Changing a minibinder against the Acinetobacter tail terminator

The target was a tail terminator protein from Acinetobacter, or possibly one domain of it.

Target sequence: MNNLEEDDLFAVLKEIEARLTPFMQEWGVLKIYTPMNVGATSELSQVTPNIQVNYRRMRKTDEKARGRTVALAPQWEVTVVVRHAASQLDATQAFLLGGVLIKKVIKKLIGWQPKSSNEPLSLLNIDHDISKMCLYVTGIFESKTNVTAD

Starting minibinder, 92 residues: SDDIVDAYVEKFEKLKEKGKIPQDGLMFEDKDGNELDISGLFVDALNIAENQDENYIDDVEELAELMKEELSPKAFKDAKRLFLKAAKILKQ

The site consisted mostly of loops. One target stretch ran from Ser42 to Thr48 and included the hydrophobic Leu44 and Val47. Another ran from Ala85 to Gln88, just beyond the strand residue Arg83, and Leu30, Lys132 and Met133 offered further surface. The binder met this site mainly through its second and third helices.

Structures and shifts in binding were all computed, and none was checked by experiment. Each round altered the best design so far, called the reference, and was judged against it.

Round 1 made G40E in helix 2, where the binder's Gly40 formed backbone hydrogen bonds with target Leu44 and Ser45. Computed binding went down. The variant could not be placed reliably on the target. Glycine lets backbones approach closely, so there may have been no room for a side chain.

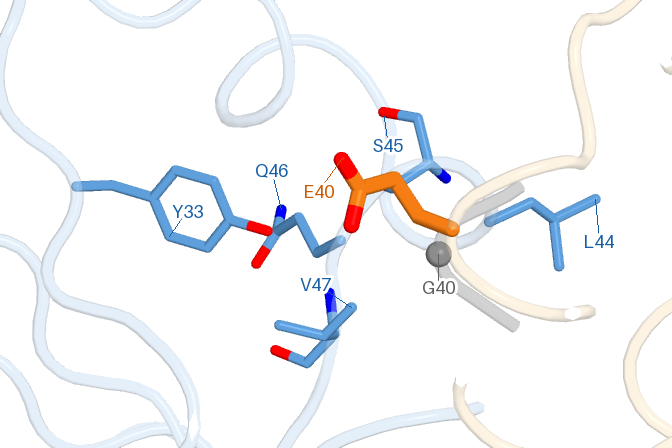
G40E laid onto the earlier pose near target Leu44 and Ser45, with the old residue gray, the new one orange and target residues blue. In every panel, a dashed line is a polar contact in that particular model; the text goes by what most predictions agree on, which may be fewer bonds.

Round 2 tried G40Q/D44E, replacing the same glycine along with Asp44, which touched target Val47, hydrogen-bonded to Thr48 and formed a salt bridge with Arg83. This was a poorer predicted binder, and its position was uncertain. Crowding at position 40 would again fit, although the longer acid may have contributed.

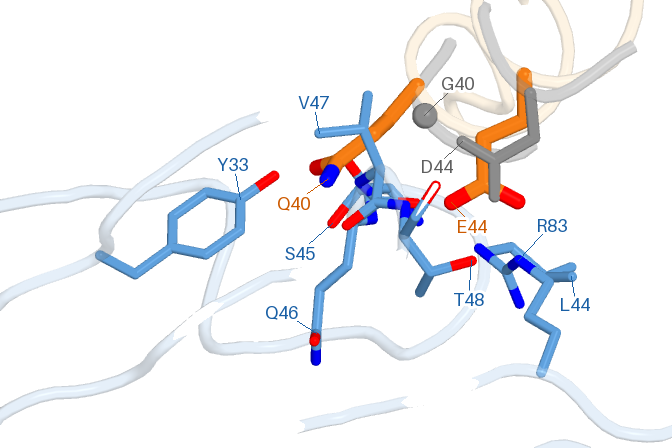
G40Q/D44E laid onto the earlier pose near target Leu44, Ser45, Thr48 and Arg83.

Round 3 made I38V, shortening a helix 2 side chain that rested on target Leu44. Predicted binding stayed about level, and the reference was retained. Valine still reached Leu44, which suggested that the extra methyl group was dispensable, though binder Glu62 lost touch with target Ala86.

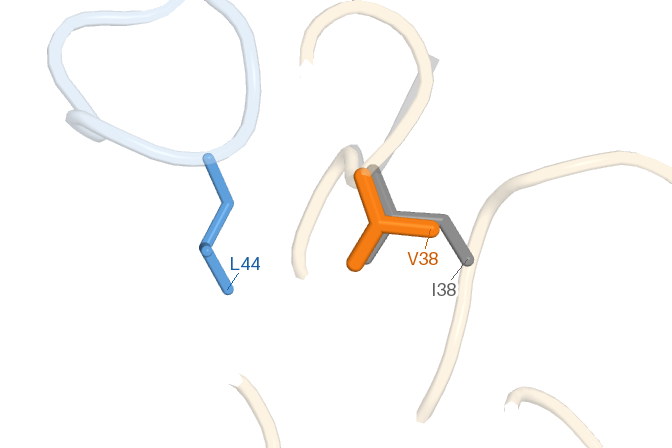
I38V beside target Leu44.

Round 4 made D24E in a binder loop that had no lasting contact with the target. The change was expected to make little difference and was not kept. Glutamate also stayed out of the interface, although the pose shifted and contacts with target Leu30, Ser45 and Val47 were lost.

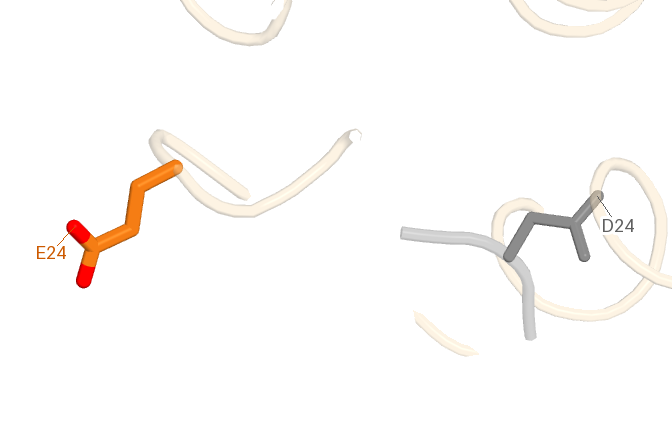
D24E, with the old binder laid onto the new pose and no target residue near enough to draw.

Round 5 tried N47Y/D59L. Binder Asn47 in helix 2 only grazed target Leu30, while Asp59 in helix 3 lay against target Gln88. Computed binding fell sharply, and no dependable pose emerged. The bulky ring or the loss of a polar neighbor for Gln88 could have been responsible.

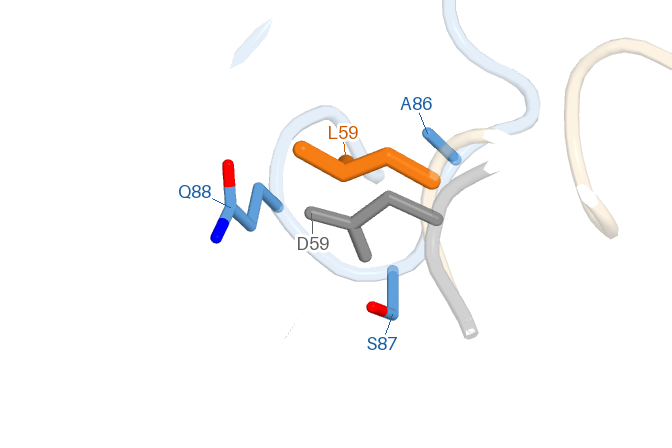
D59L laid onto the earlier pose near target Ala86, Ser87 and Gln88.

Round 6 combined D37G/M67I/E69D. Binder Asp37 in strand 2 touched target Ser45, and in helix 3, Met67 met target Leu44 and Glu69 paired with target Lys132. The set was predicted to impair binding. Without a trustworthy pose, a looser strand, altered packing and a shortened acid all remained possible causes.

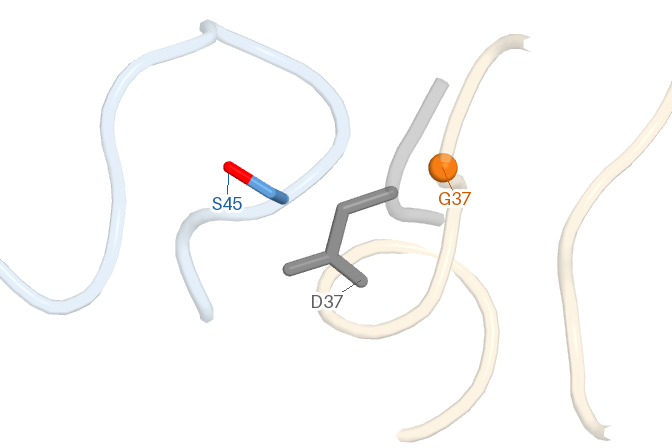
D37G beside target Ser45.

Round 7 made L41P in helix 2. The leucine sat against target Leu44 and Arg83, and its backbone hydrogen-bonded to that of Leu44. The change was expected to hurt, and the placement became unreliable. Proline lacks an amide hydrogen and has little reach, so both roles may have suffered.

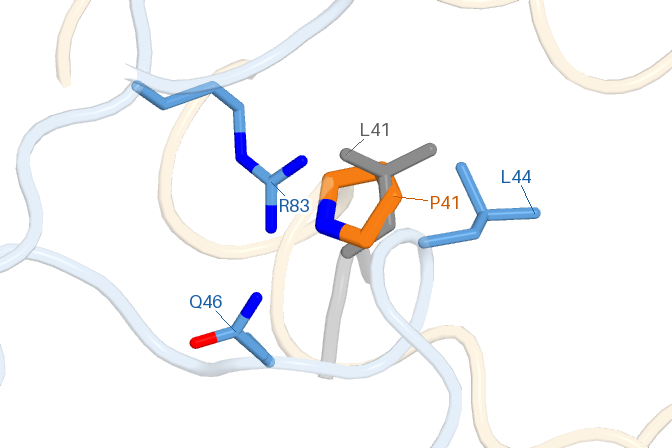
L41P near target Leu44, Gln46 and Arg83.

Round 8 tried D37P/L41Y, replacing the aspartate beside target Ser45 and the leucine against target Leu44 and Arg83. The result was a much poorer predicted binder with no settled pose. Proline may have distorted the strand, or tyrosine may have overfilled the leucine's space.

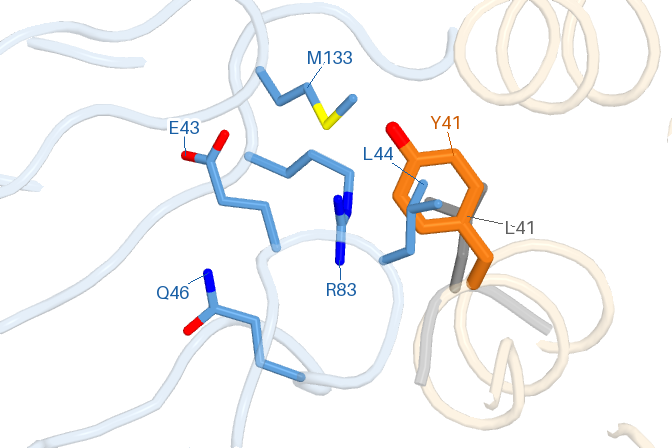
L41Y near target Leu44, Gln46, Arg83 and Met133.

Round 9 made I48H at a helix 2 position with no persistent target contact. The modelled interface improved, and this variant replaced the starting design as the reference. Histidine found no regular partner either. Elsewhere, binder Leu66 reached target Arg83, and Gly40 lost its bond to target Ser45. These contacts did not explain the gain.

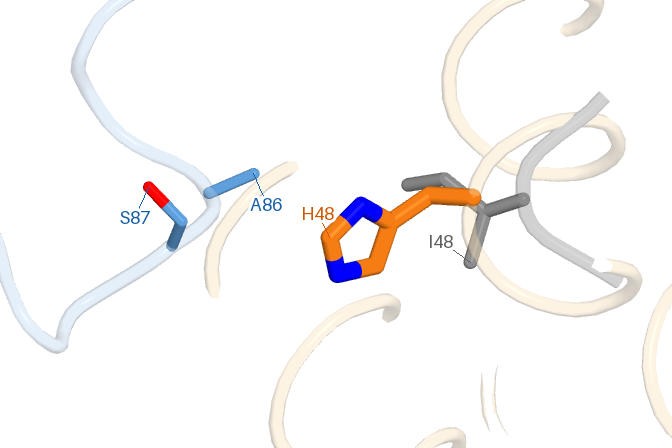
I48H near target Ala86 and Ser87.

Round 10 made I38T at the isoleucine resting on target Leu44. Computed binding hardly moved, so the reference stood. The smaller, more polar threonine only brushed Leu44, and binder Leu63 parted from target Ala86. Close packing at position 38 seemed not to be essential.

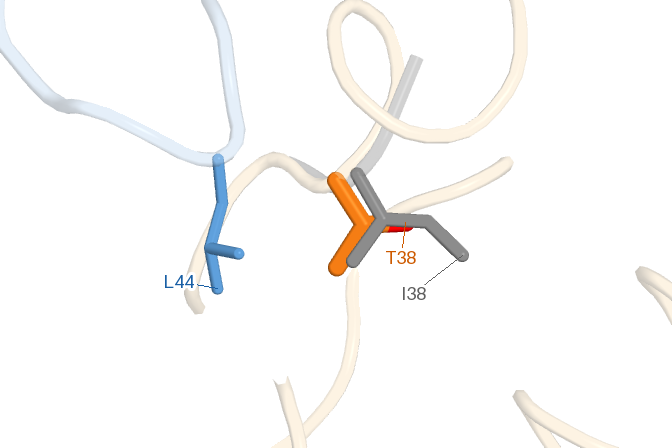
I38T beside target Leu44.

Round 11 tried I4E/L63D. Binder Ile4 in helix 1 touched target Leu30, and Leu63 in helix 3 touched target Ala86. The pair was predicted to improve binding, and both changes were carried forward. Glu4 made no lasting contact, but Asp63 hydrogen-bonded to target Ser87, including its backbone, and to Gln88. Binder His48 now bonded to the Ser87 backbone, and Asp44 gained a backbone bond to Gln88 and packing against Arg83, which binder Leu66 left. A small carboxylate probably suited this loop's hydrogen-bond donors better than leucine did, though L63D was not tested alone.

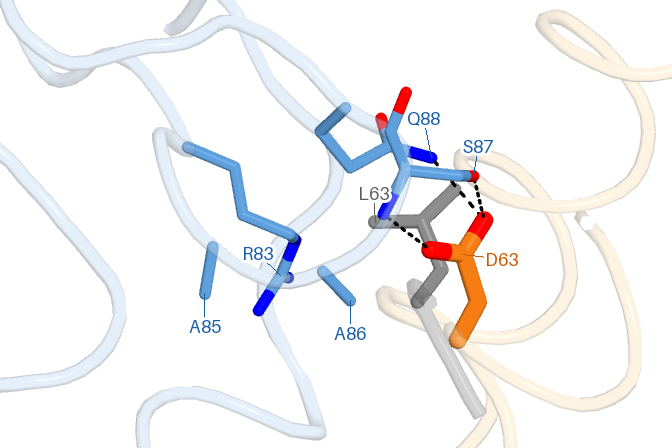
L63D near target Ala86, Ser87 and Gln88.

Round 12 made E62A/L66F in helix 3, where Glu62 touched target Ala86 and Leu66 lay across target Ala85, Ala86 and Met133. The modelled interface deteriorated markedly. Ala62 fell out of contact, and Phe66 kept only Ala85 and Met133. Binder Leu36 gained contact with target Leu44, but Asp44 and His48 lost their bonds to target Gln88 and Ser87. Reshaping this helix face may have unseated the loop.

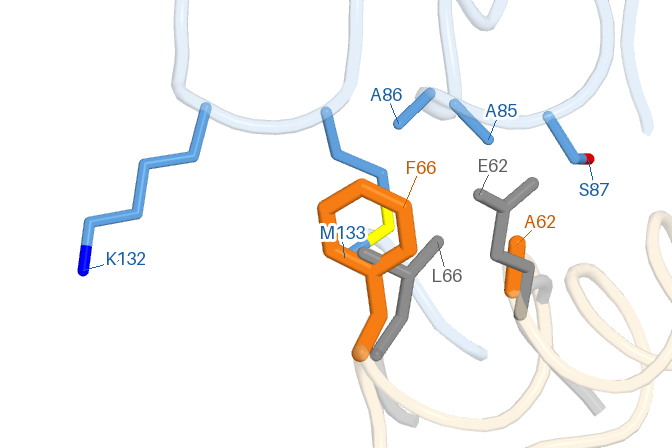
E62A/L66F near target Ala85, Ala86 and Met133.

Round 13 made V43I, enlarging a helix 2 residue that leaned on target Val47. Predicted binding was essentially unchanged, and the reference kept valine. Isoleucine made the same contact, so its extra carbon appeared to be merely tolerated.

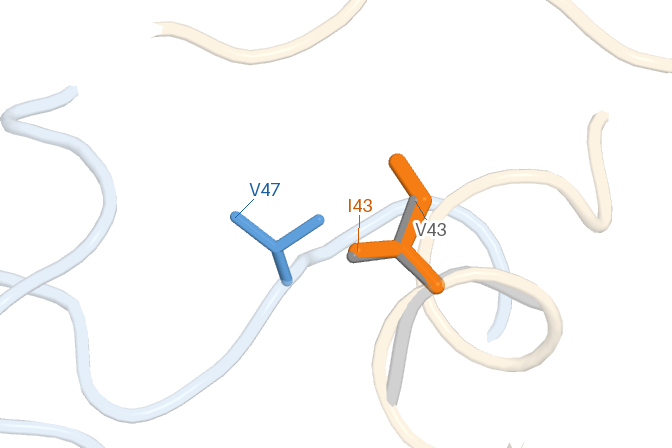
V43I beside target Val47.

Round 14 combined I38V/V43Q/D63L. Binder Ile38 and Val43 touched target Leu44 and Val47 respectively, and Asp63 bonded to target Ser87 and Gln88. Computed binding went down. Val38 and Gln43 kept their partners, but Leu63 only skimmed target Arg83. The bonds from binder Asp44 and His48 to target Gln88 and Ser87 also disappeared, and Glu62 came near the like-charged target Asp90. Losing the polar network was the likeliest cause, although V43Q could have contributed.

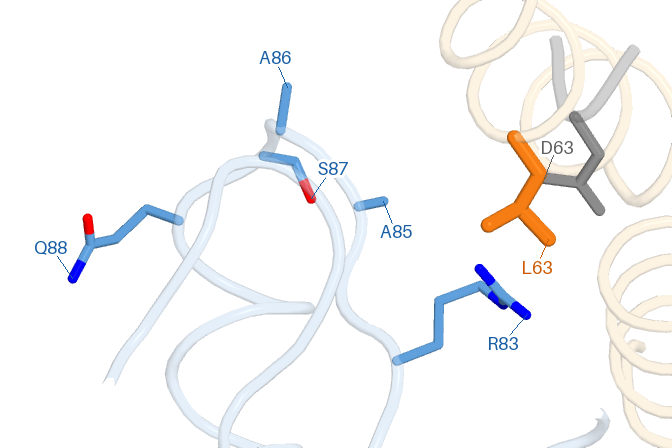
D63L near target Arg83, Ser87 and Gln88.

Round 15 combined E4I/I38T/V43I. Binder Glu4 had no regular partner, while Ile38 and Val43 rested on target Leu44 and Val47. This was a better predicted binder and became the reference. Ile4 recovered target Leu30, and Thr38 and Ile43 kept their predecessors' contacts. Binder Val5, His48 and Asp63 gained packing against target Val47, Gln88 and Ser87 respectively. Since I38T and V43I had each been neutral earlier, the restored hydrophobic contact at position 4 was a plausible cause, but the changes may have acted together.

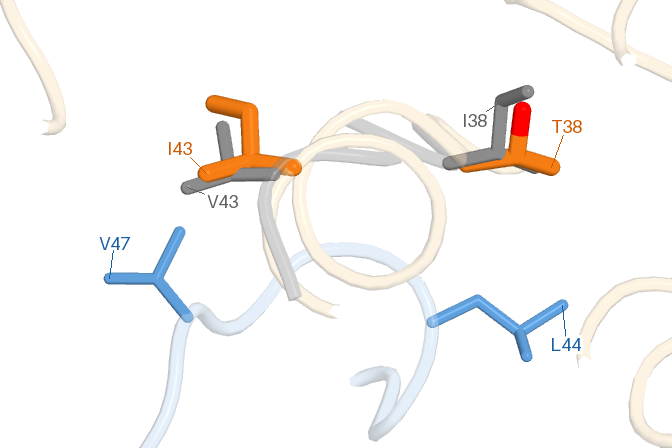
I38T and V43I beside target Leu44 and Val47.

Round 16 tried L36W/I43M. Binder Leu36 in strand 2 lightly touched target Ser42 and Leu44, and Ile43 met target Val47. The pair was expected to hurt badly. Trp36 settled on Leu44 and Met43 kept Val47, yet binder Asp44 lost its bond to target Gln88, and Asp59 and Asp63 lost packing against target Ser87. Added bulk on one side may have disturbed the fit on the other.

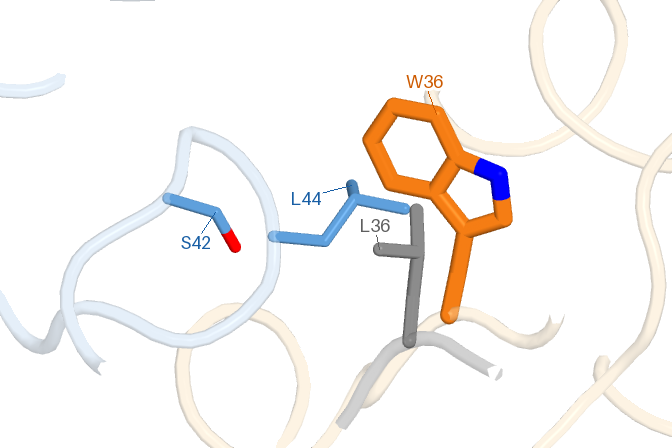
L36W near target Ser42 and Leu44.

Round 17 tried L36K/D44E, replacing the same marginal leucine and the aspartate that engaged target Val47, Thr48, Arg83 and Gln88. The modelled interface deteriorated. Lys36 scarcely reached target Leu44. Glu44 kept the Thr48 bonds and the salt bridge and still touched Gln88, but lost Val47 and the backbone bond to Gln88, while binder Asp59 left target Ser87. The acid's length may have mattered, though the lysine's effect could not be separated.

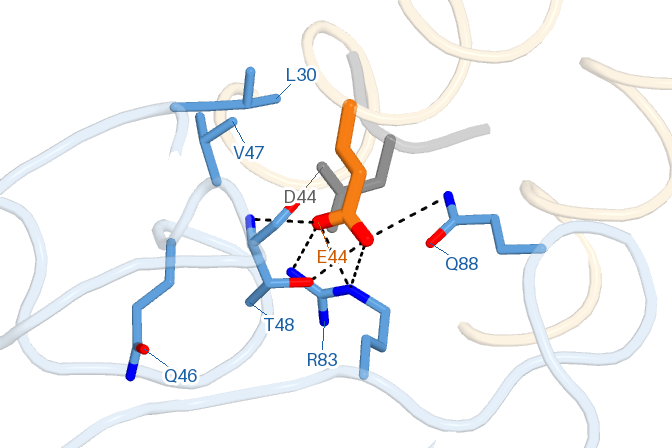
D44E near target Val47, Thr48, Arg83 and Gln88.

Round 18 made V5A in helix 1, where the valine touched target Val47. The change was predicted to impair binding. Alanine met target Leu30 instead, and binder His48 lost contact with target Gln88. A methyl group was probably too short to cover Val47.

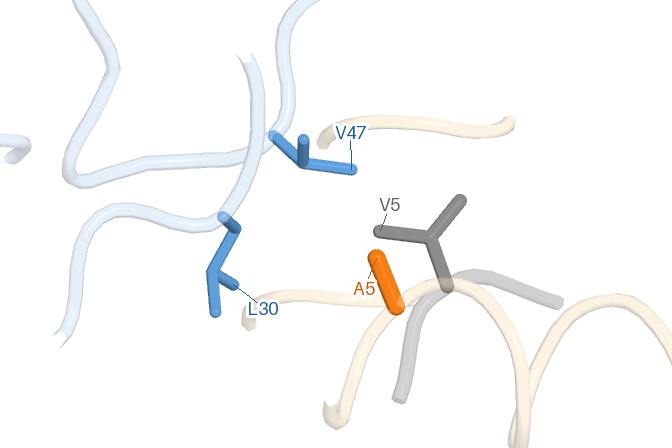
V5A near target Leu30 and Val47.

The best design overall was the reference from round 15. It carried I38T/V43I/I48H/L63D, with position 4 back at isoleucine, and was a far better predicted binder than the starting design, with a confidently modelled interface.

Final sequence: SDDIVDAYVEKFEKLKEKGKIPQDGLMFEDKDGNELDTSGLFIDALNHAENQDENYIDDVEEDAELMKEELSPKAFKDAKRLFLKAAKILKQ

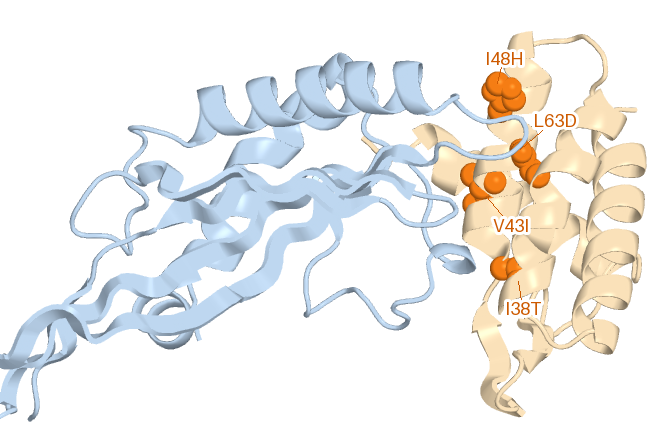
The final complex, with the target pale blue, the binder pale orange and side chains that differ from the start as orange spheres.

The predictions favored a binder whose helix 2 lay close against target Leu44, with Gly40 and Leu41 supplying backbone hydrogen bonds and Met67, Glu70 and Leu71 adding packing. Position 38 accepted isoleucine, valine or threonine. Branched hydrophobic residues at binder positions 4, 5 and 43 suited target Leu30 and Val47, and Leu66 suited target Ala85, Ala86 and Met133.

For the polar part of the site, the models favored short acids: Asp44 against target Thr48 and Arg83, and Asp63, accompanied by His48, against target Ser87 and Gln88. Binder Glu69 supplied a salt bridge to target Lys132.

The predictions argued against glutamate at binder position 40, proline at 41 and alanine at 5. They also disfavored a longer acid at 44, leucine at 63 and large aromatic residues at 36, 41, 47 and 66, although that evidence came only from combined changes.